# Nanobody substitutions against ribosomal protein bS6

The target was small ribosomal subunit protein bS6 from a Latescibacteria bacterium.

Target sequence: MQRIYEMVVVLDPQLEDEGREAAIGRIKDLLSARGGEVLSVEHWGVRRLAYEIRKRRQGYYILFFFRADGSTIPEFERNLNMDDAVLRHLIIVSEENPTAQEAA

Starting nanobody, numbered sequentially along the chain: QVQLQESGGGLVQAGGSLRLSCAASGSISDILRVGWYRQAPGKQRELVAHSYGSGRTNYADSVKGRFTISRDNAKNTVYLQMNSLKPEDTAVYYCNALGFAGLNPDDAYWGQGTQVTVSS

Folding the sequences together gives this model.
């Protein structure tokens, strides 16, 4: 039924903190509306892209762990593809327990 | 094409140590995640450890405190230091890399595996 997923989201690097926070909020809302839940969010910051996307050579990388029903993933990905703030995403089934604390 | 090659396996007495290496034929500095998995005969492959580009690491409960994953980006190599080995650690160990050169789900790559045998 529900599984834990890990997702990397690459955001437009020109977004300011408020814009990034809004994009994260939209992701949380999309998942919760379909019975899912974001378990953790880790900001990786600006990193170089392997190739240019929408005239960007860099992106702002965020690692998510979330819980969702696998049947909801295709629509969730469709919504991510339509979000102007999201340059790219990658979702895979997680083999981790995402409750571990990240070192600072 | 990316290729992963494991080495360092072998026969060791319980309580001993081994260090596994995974050499990659590409830059691992652009990888989302590298990891080690293991599979004992007749069992499903299980996660041992992950190392993310951010430096975040994660370990299976059965190996926490005994195993350490690390990376050397200059050598395109991922390591697994295995201490205090137990007979139940006996398995073929595989390295895995996700996101080589890009963020494509089909870019998950697997090595061929290296046998670790821990005798009692």
């Amino acid at each position: 039924m529900q599984r834990i997923y890990e997702m990397v989201v690459v955001l437009d690097p020109q977004l300011e903190d408020e814009g990034r926070e809004a994009a994260i909020g939209r992701i949380k809302d999309l998942l919760s509306a379909r019975g899912g839940e974001v378990l953790s969010v880790e900001h990786w910051g600006v990193r170089r892209l392997a190739y240019e996307i929408r005239k960007r050579r860099q992106g702002y990388y965020i690692l998510f762990f979330f819980r969702a029903d696998g049947s909801t993933i295709p629509e969730f990905e469709r919504n991510l593809n339509m979000d102007d703030a999201v340059l790219r995403h990658l979702i895979i089934v997680s083999e981790e327990n995402p409750t571990a604390q990240e070192a600072a | 094409q990316v290729q992963l090659q494991e080495s360092g396996g072998g026969l060791v007495q319980a309580g001993g140590s081994l260090r596994l290496s995974c050499a990659a034929s590409g830059s691992i500095s652009d990888i989302l995640r590298v990891g080690w998995y293991r599979q004992a005969p007749g069992k499903q492959r299980e996660l041992v450890a992950h190392s993310y580009g951010s430096g975040r690491t994660n370990y299976a409960d059965s190996v926490k405190g005994r195993f350490t994953i690390s990376r050397d980006n200059a050598k395109n190599t991922v390591y697994l230091q295995m201490n205090s080995l137990k007979p139940e650690d006996t398995a073929v160990y595989y390295c895995n890399a996700l996101g080589f050169a890009g963020l494509n789900p089909d870019d998950a790559y697997w090595g061929q595996g290296t046998q670790v045998t821990v005798s009692s």

All structures and effects on binding described here were computed, and none was measured.

## Candidate 1: p.Leu103Trp

Replacing Leu103 in CDR3 with tryptophan was predicted to leave binding essentially unchanged. Leucine only grazed the target's Arg88, and the larger indole ring did the same, so the extra bulk apparently found no useful surface. The starting design remained the baseline.

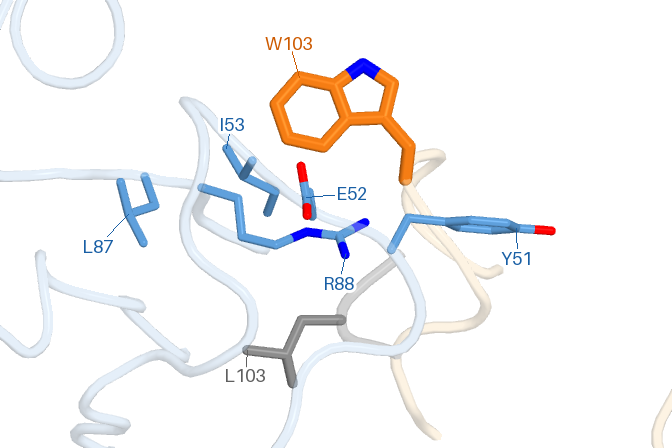
The p.Leu103Trp site near target Tyr51 and Arg88, with the old binder laid onto the new pose, the old side chain gray, the new one orange and target residues blue. The close-ups each come from a single predicted structure, whose polar contacts are dashed; the text follows the consensus of the predictions, so the two can differ.

## Candidate 2: p.Arg33His

Histidine at CDR1 position 33 was predicted to diminish binding. Arg33 had formed a salt bridge with target Glu6, whereas the variant could not be placed reliably on the target. Histidine is shorter and mostly uncharged, which probably made it a poor partner for that carboxylate. Arg33 was kept.

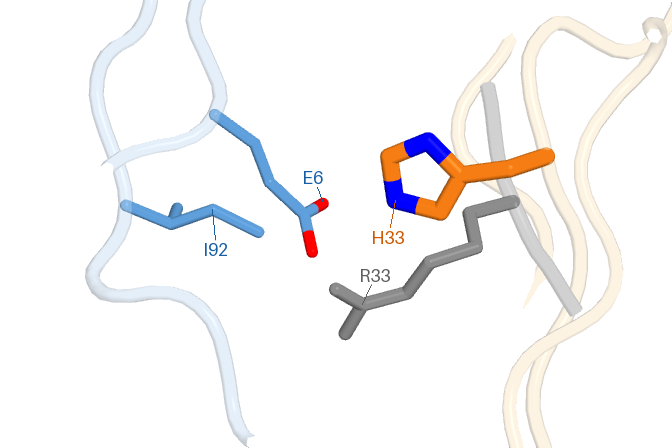
The p.Arg33His site with target Glu6 and Ile92.

## Candidate 3: p.Arg33Tyr and p.Ala101Pro

This CDR1 and CDR3 pair was computed to be unfavorable, and its binding geometry was uncertain. Tyrosine removed the charge that had paired with target Glu6, while proline constrained the backbone where Ala101 had lightly brushed target Ala50. Losing the arginine was a plausible cause, as in the previous candidate, but proline could also have contributed. Neither was retained.

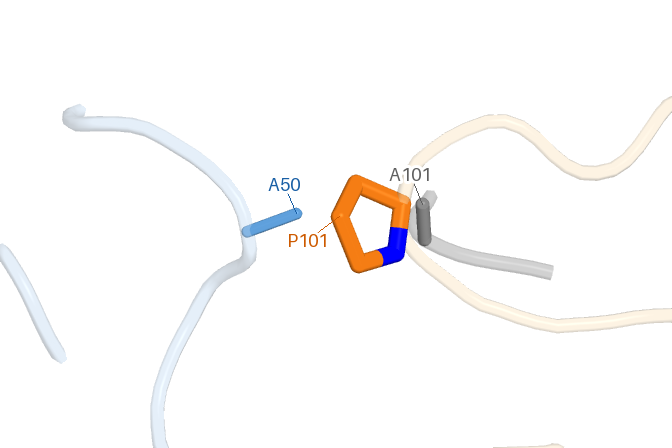
The p.Ala101Pro site beside target Ala50, with the variant laid onto the earlier design's pose.

## Candidate 4: p.Arg56Ser and p.Gly99Leu

With these substitutions, the nanobody was predicted to bind more weakly. Arg56 in CDR2 had rested against target Glu42 and formed a salt bridge with Glu96, while Gly99 in CDR3 had no consistent partner. No dependable arrangement emerged for the variant. Serine lacks arginine's reach and charge, and leucine may have restricted the loop, but the effects could not be separated. The baseline stood.

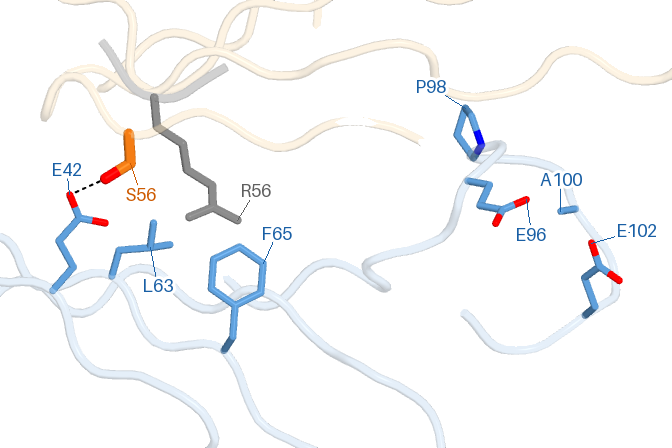
The p.Arg56Ser site with target Glu42, Phe65 and Glu96.

## Candidate 5: p.Asn58Tyr and p.Gly102His

Together, these changes were predicted to boost binding greatly. In CDR2, Asn58 had lain against target Glu96. Tyr58 covered both Glu96 and Asn97 and hydrogen-bonded to the Asn97 backbone. In CDR3, Gly102 had skimmed target Ala50 and Arg88, and His102 made no lasting contact.

Elsewhere, binder Leu47 gained packing against Glu96 as Tyr52 lost it, and Arg56 formed a salt bridge with target Glu42. The contacts pointed to tyrosine's broad ring and polar tip, although this pair alone could not establish that. Both substitutions entered the baseline.

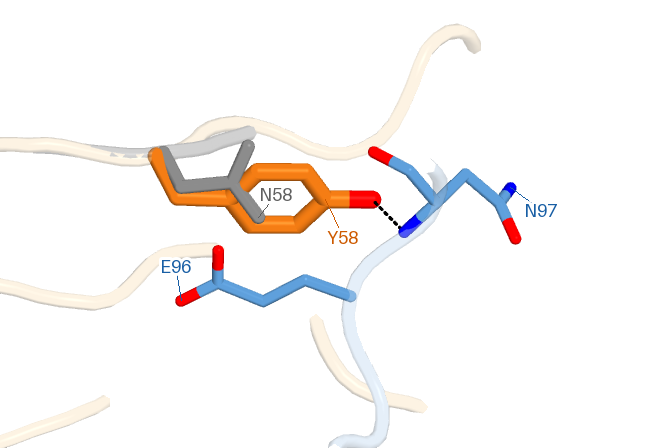
The p.Asn58Tyr site with target Glu96 and Asn97.

## Candidate 6: p.Gly53Ala

Adding a methyl group at CDR2 position 53 was computed to be favorable. Glycine had made only glancing contact with target Trp44 and Arg47, whereas alanine nestled against Trp44. The methyl probably filled a small space beside the indole ring and may also have steadied the loop. Ala53 was carried forward.

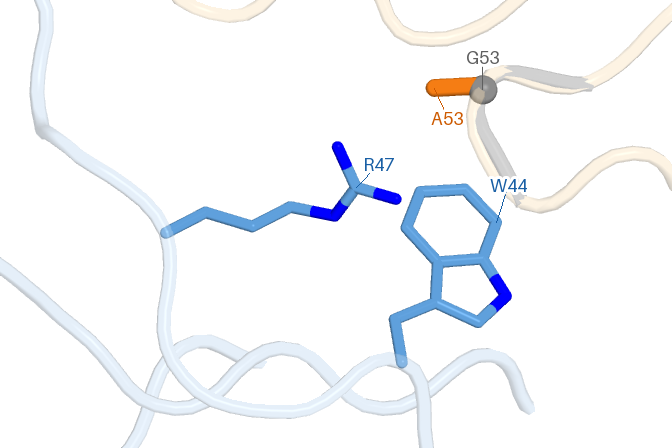
The p.Gly53Ala site with target Trp44 and Arg47.

## Candidate 7: p.Leu32Met and p.Thr57Asn

This candidate was predicted to bind much more weakly. Leu32 in CDR1 had occupied a hydrophobic patch of target Val8, Trp44 and Tyr61, and methionine kept only Val8 and Trp44. Neither residue at CDR2 position 57 engaged the target consistently.

Hydrogen bonds from binder Tyr52 to Glu6 and Ser54 to Trp44 disappeared, as did Leu98's contact with target Leu90, although Tyr52 and Arg56 gained contacts with Glu96. Branched leucine may have fitted the patch better, but an indirect effect of Asn57 remained possible. Both were discarded.

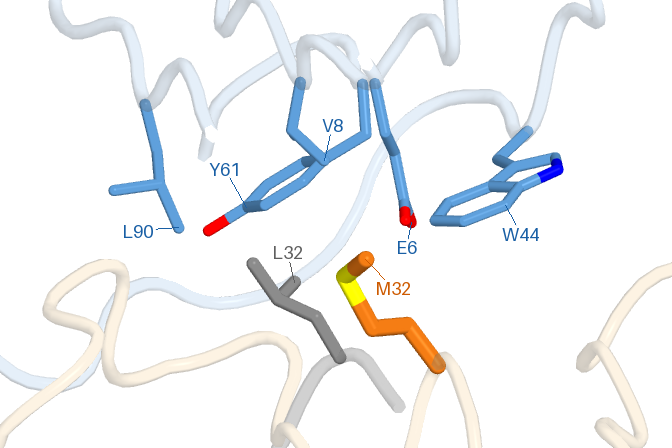
The p.Leu32Met site with target Val8, Trp44 and Tyr61.

## Candidate 8: p.Ala53Leu and p.Tyr58Arg

These CDR2 substitutions were computed to be strongly unfavorable. Leu53 only brushed target Trp44, Arg47 and Tyr61. Arg58, despite its complementary charge, scarcely reached Glu95 and Glu96 and lost tyrosine's hold on Asn97.

The nanobody shifted: Leu32 left Trp44 and His50 let go of Glu96, while Leu32 and Leu98 picked up target Leu90 and Ile92, respectively. Crowding at position 53, loss of the ring at 58, or both could have been responsible. The baseline was unchanged.

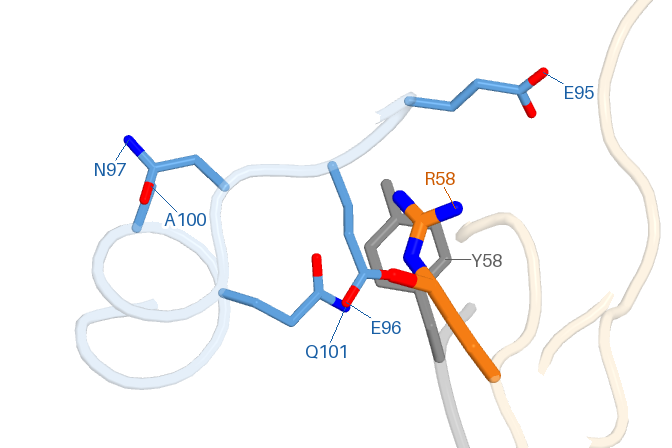
The p.Tyr58Arg site with target Glu95, Glu96 and Asn97.

## Candidate 9: p.Ser54Asp and p.Tyr58Asn

Combining these CDR2 changes was predicted to diminish binding sharply. Ser54 had hydrogen-bonded to target Glu42 and Trp44 and leaned on the latter, while Tyr58 had held Glu96 and Asn97. The variant's placement was too uncertain to assign contacts. Aspartate might have repelled Glu42, and returning to asparagine gave up the aromatic surface. Neither change was adopted.

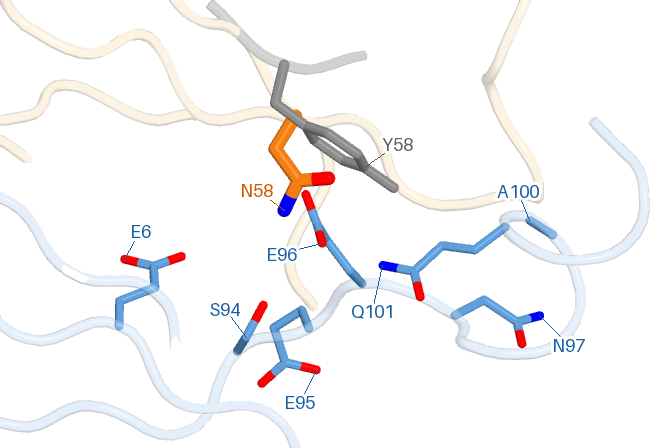
The p.Tyr58Asn site with target Glu95, Glu96 and Asn97.

## Candidate 10: p.Tyr52Phe

Without the hydroxyl at CDR2 position 52, the nanobody was predicted to bind more weakly. Phenylalanine preserved the packing against target Glu6, Trp44 and Leu63 but could not donate tyrosine's hydrogen bonds to Glu6 and Glu96. Binder Arg56 gained a salt bridge with Glu96, apparently without making up the loss. Tyr52 stayed.

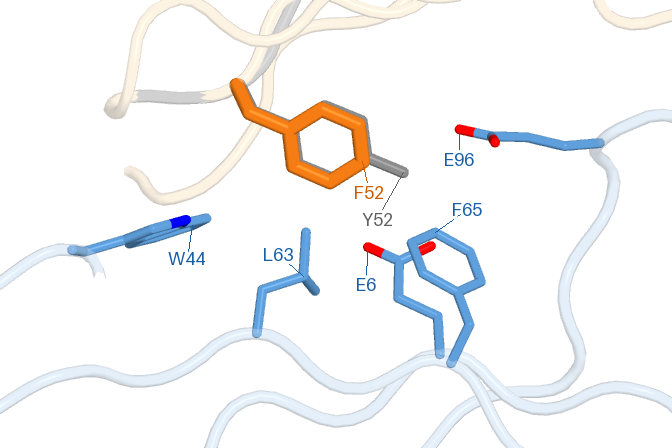
The p.Tyr52Phe site with target Glu6, Trp44, Leu63 and Glu96.

## Candidate 11: p.His50Arg

Arginine at CDR2 position 50 was computed to be highly unfavorable. His50 had sat against target Glu96 and hydrogen-bonded to it. Arg50 instead formed salt bridges with Glu95 and Glu96, and binder Tyr52 and Arg56 also gained Glu96 contacts, while Leu47 lost its own. The added interactions did not explain the result, though histidine's compact ring may simply have fitted better. His50 was retained.

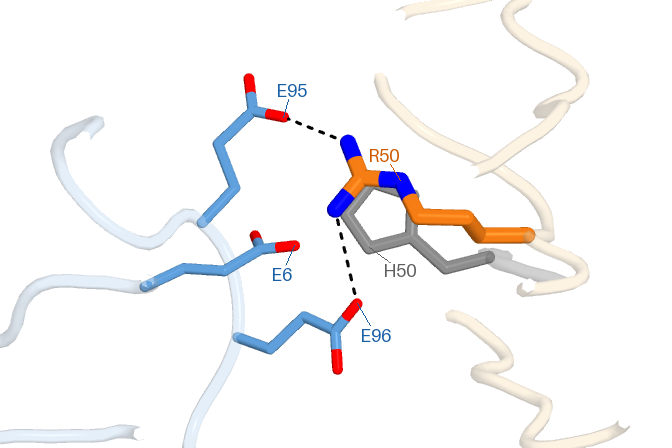
The p.His50Arg site with target Glu6, Glu95 and Glu96.

## Candidate 12: p.Tyr58Ser

Shrinking CDR2 Tyr58 to serine was predicted to diminish binding substantially. Serine hydrogen-bonded to target Glu96 but lost the packing across Glu96 and Asn97 and the bond to the Asn97 backbone. Contact with target Ile92 also passed from binder Pro105 to Leu98. This single substitution supported a need for tyrosine's size and reach, consistent with the pairs containing arginine or asparagine here. Tyr58 remained.

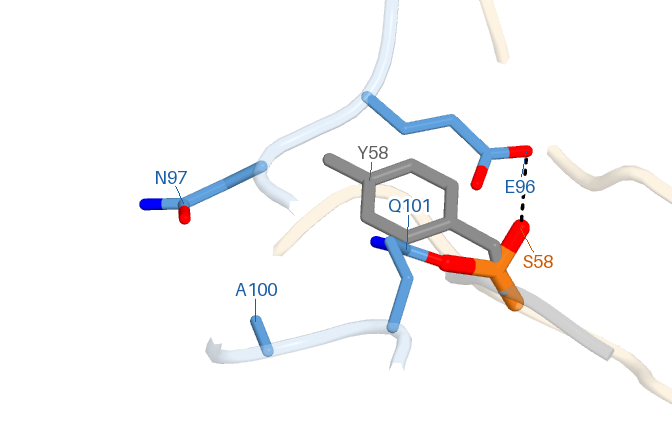
The p.Tyr58Ser site with target Glu96, Asn97 and Ala100.

## Candidate 13: p.His50Tyr

The variant with tyrosine at CDR2 position 50 was predicted to bind far more weakly. Tyr50 kept histidine's interactions with target Glu96 and added a hydrogen bond to Glu6. However, binder Arg33 lost its Glu6 salt bridge, and framework Tyr37 and Leu47 lost packing against Glu95 and Glu96, respectively, even as Arg56 paired with Glu96. Like arginine, the longer side chain seemed to disturb its neighbors, and it was not kept.

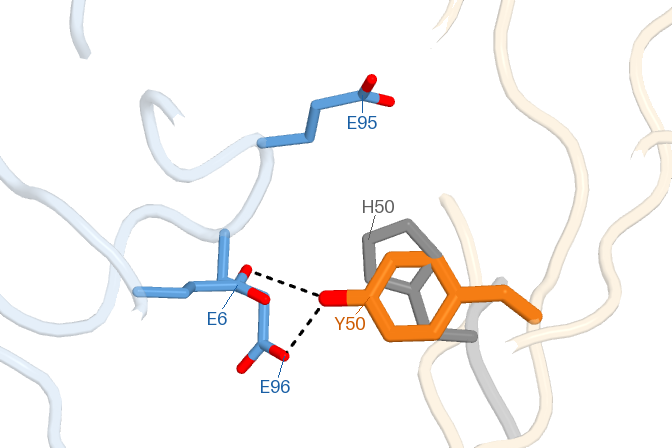
The p.His50Tyr site with target Glu6, Glu95 and Glu96.

## Candidate 14: p.Tyr52Lys

Lysine at CDR2 position 52 was computed to be very unfavorable. It replaced tyrosine's hydrogen bonds to target Glu6 and Glu96 with salt bridges and still contacted Trp44 and Leu63. Binder Arg56 paired with Glu96, but Arg33 lost Glu6, Leu32 lost Trp44 and Leu47 lost Glu96. Lysine may have competed with Arg33 while offering less support than a rigid ring. With the phenylalanine result, this suggested that both ring and hydroxyl mattered, and Tyr52 stayed.

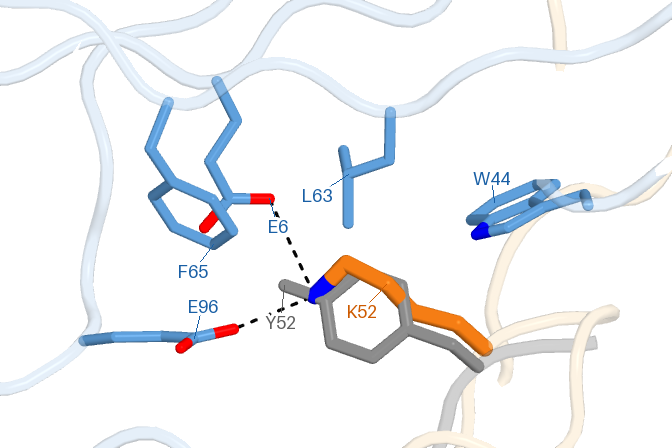
The p.Tyr52Lys site with target Glu6, Trp44, Leu63 and Glu96.

## Candidate 15: p.Ser54Gly

Removing the side chain at CDR2 position 54 was predicted to boost binding. Glycine gave up serine's hydrogen bonds to target Glu42 and Trp44 and only skimmed those residues. Meanwhile, binder Tyr52 settled against Glu96, Arg56 formed a salt bridge with it, and Tyr58 reached target Ala100. The extra room or backbone freedom may have let CDR2 seat better as a whole. Gly54 joined the baseline.

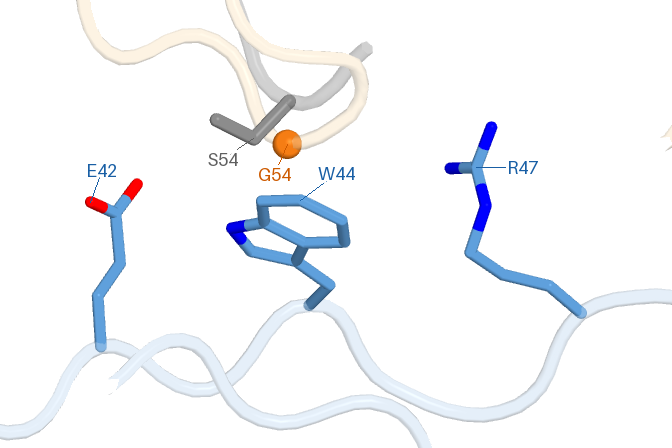
The p.Ser54Gly site with target Glu42, Trp44 and Arg47.

## Candidate 16: p.Arg56Lys

Exchanging CDR2 Arg56 for lysine was predicted to diminish binding severely. Arginine had lain against target Phe65 while forming a salt bridge with Glu96, and the lysine variant yielded no trustworthy placement. Positive charge alone thus seemed insufficient, perhaps because the longer side chain and flat guanidinium group were needed to serve both partners. Arg56 was kept.

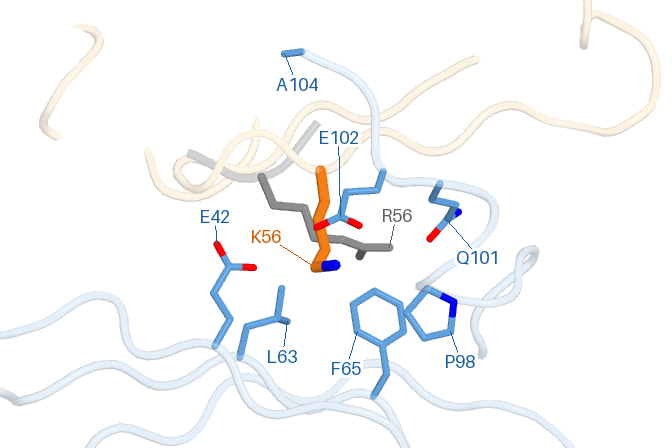
The p.Arg56Lys site with target Glu42, Leu63 and Phe65.

## Candidate 17: p.His102Gly

Restoring glycine at CDR3 position 102 was computed to be about neutral. Histidine had no persistent partner, and glycine's new backbone hydrogen bond to target Arg88 brought no clear advantage. This supported Tyr58 as the main source of the predicted gain in candidate 5. The baseline kept His102.

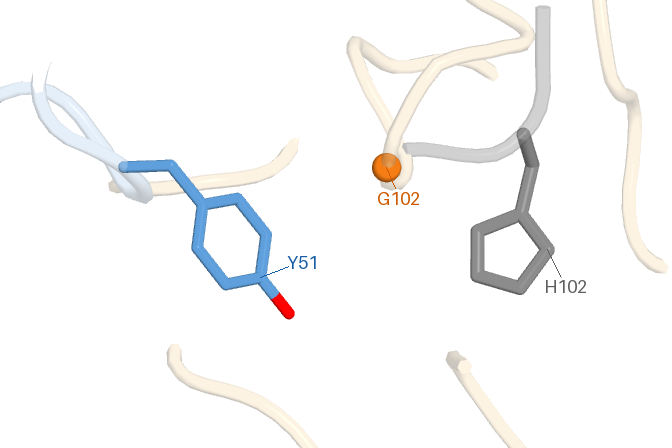
The p.His102Gly site near target Tyr51, with the old binder laid onto the new pose.

## The final design

The best design carried p.Gly53Ala, p.Ser54Gly, p.Asn58Tyr and p.Gly102His. It was predicted to bind much more tightly than the starting nanobody, with a confidently modelled interface.

Final sequence: QVQLQESGGGLVQAGGSLRLSCAASGSISDILRVGWYRQAPGKQRELVAHSYAGGRTYYADSVKGRFTISRDNAKNTVYLQMNSLKPEDTAVYYCNALGFAHLNPDDAYWGQGTQVTVSS

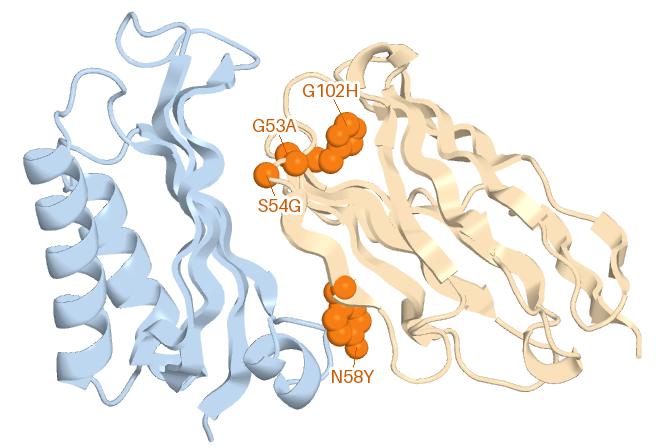
The final complex, with the target pale blue, the binder pale orange and side chains that differ from the start shown as orange spheres.

## What the predictions favored

The target's acidic Glu6 and Glu96 favored precisely shaped partners. The preferred binder residues were Arg33 for Glu6, compact His50 for Glu96, and Tyr52, whose hydroxyl served both while its ring lay against target Trp44 and Leu63. Arg56 spanned target Phe65 and Glu96, and Tyr58 covered Glu96, Asn97 and Ala100.

Beside target Trp44, the predictions favored small residues: alanine at binder position 53 and glycine at 54. Leu32 occupied the adjoining hydrophobic patch, although it was varied only in a pair. Binder Asp30, Tyr37, Leu47, Leu98 and Phe100 also contacted the target but were never substituted, while positions 102 and 103 tolerated the changes tried.

The predictions argued against enlarging His50, stripping the ring or hydroxyl from Tyr52, shrinking Tyr58, or replacing Arg33 or Arg56. They also discouraged adding positive charge merely because the surface was acidic: new salt bridges at binder positions 50 and 52 came with lost neighboring contacts and much weaker predicted binding.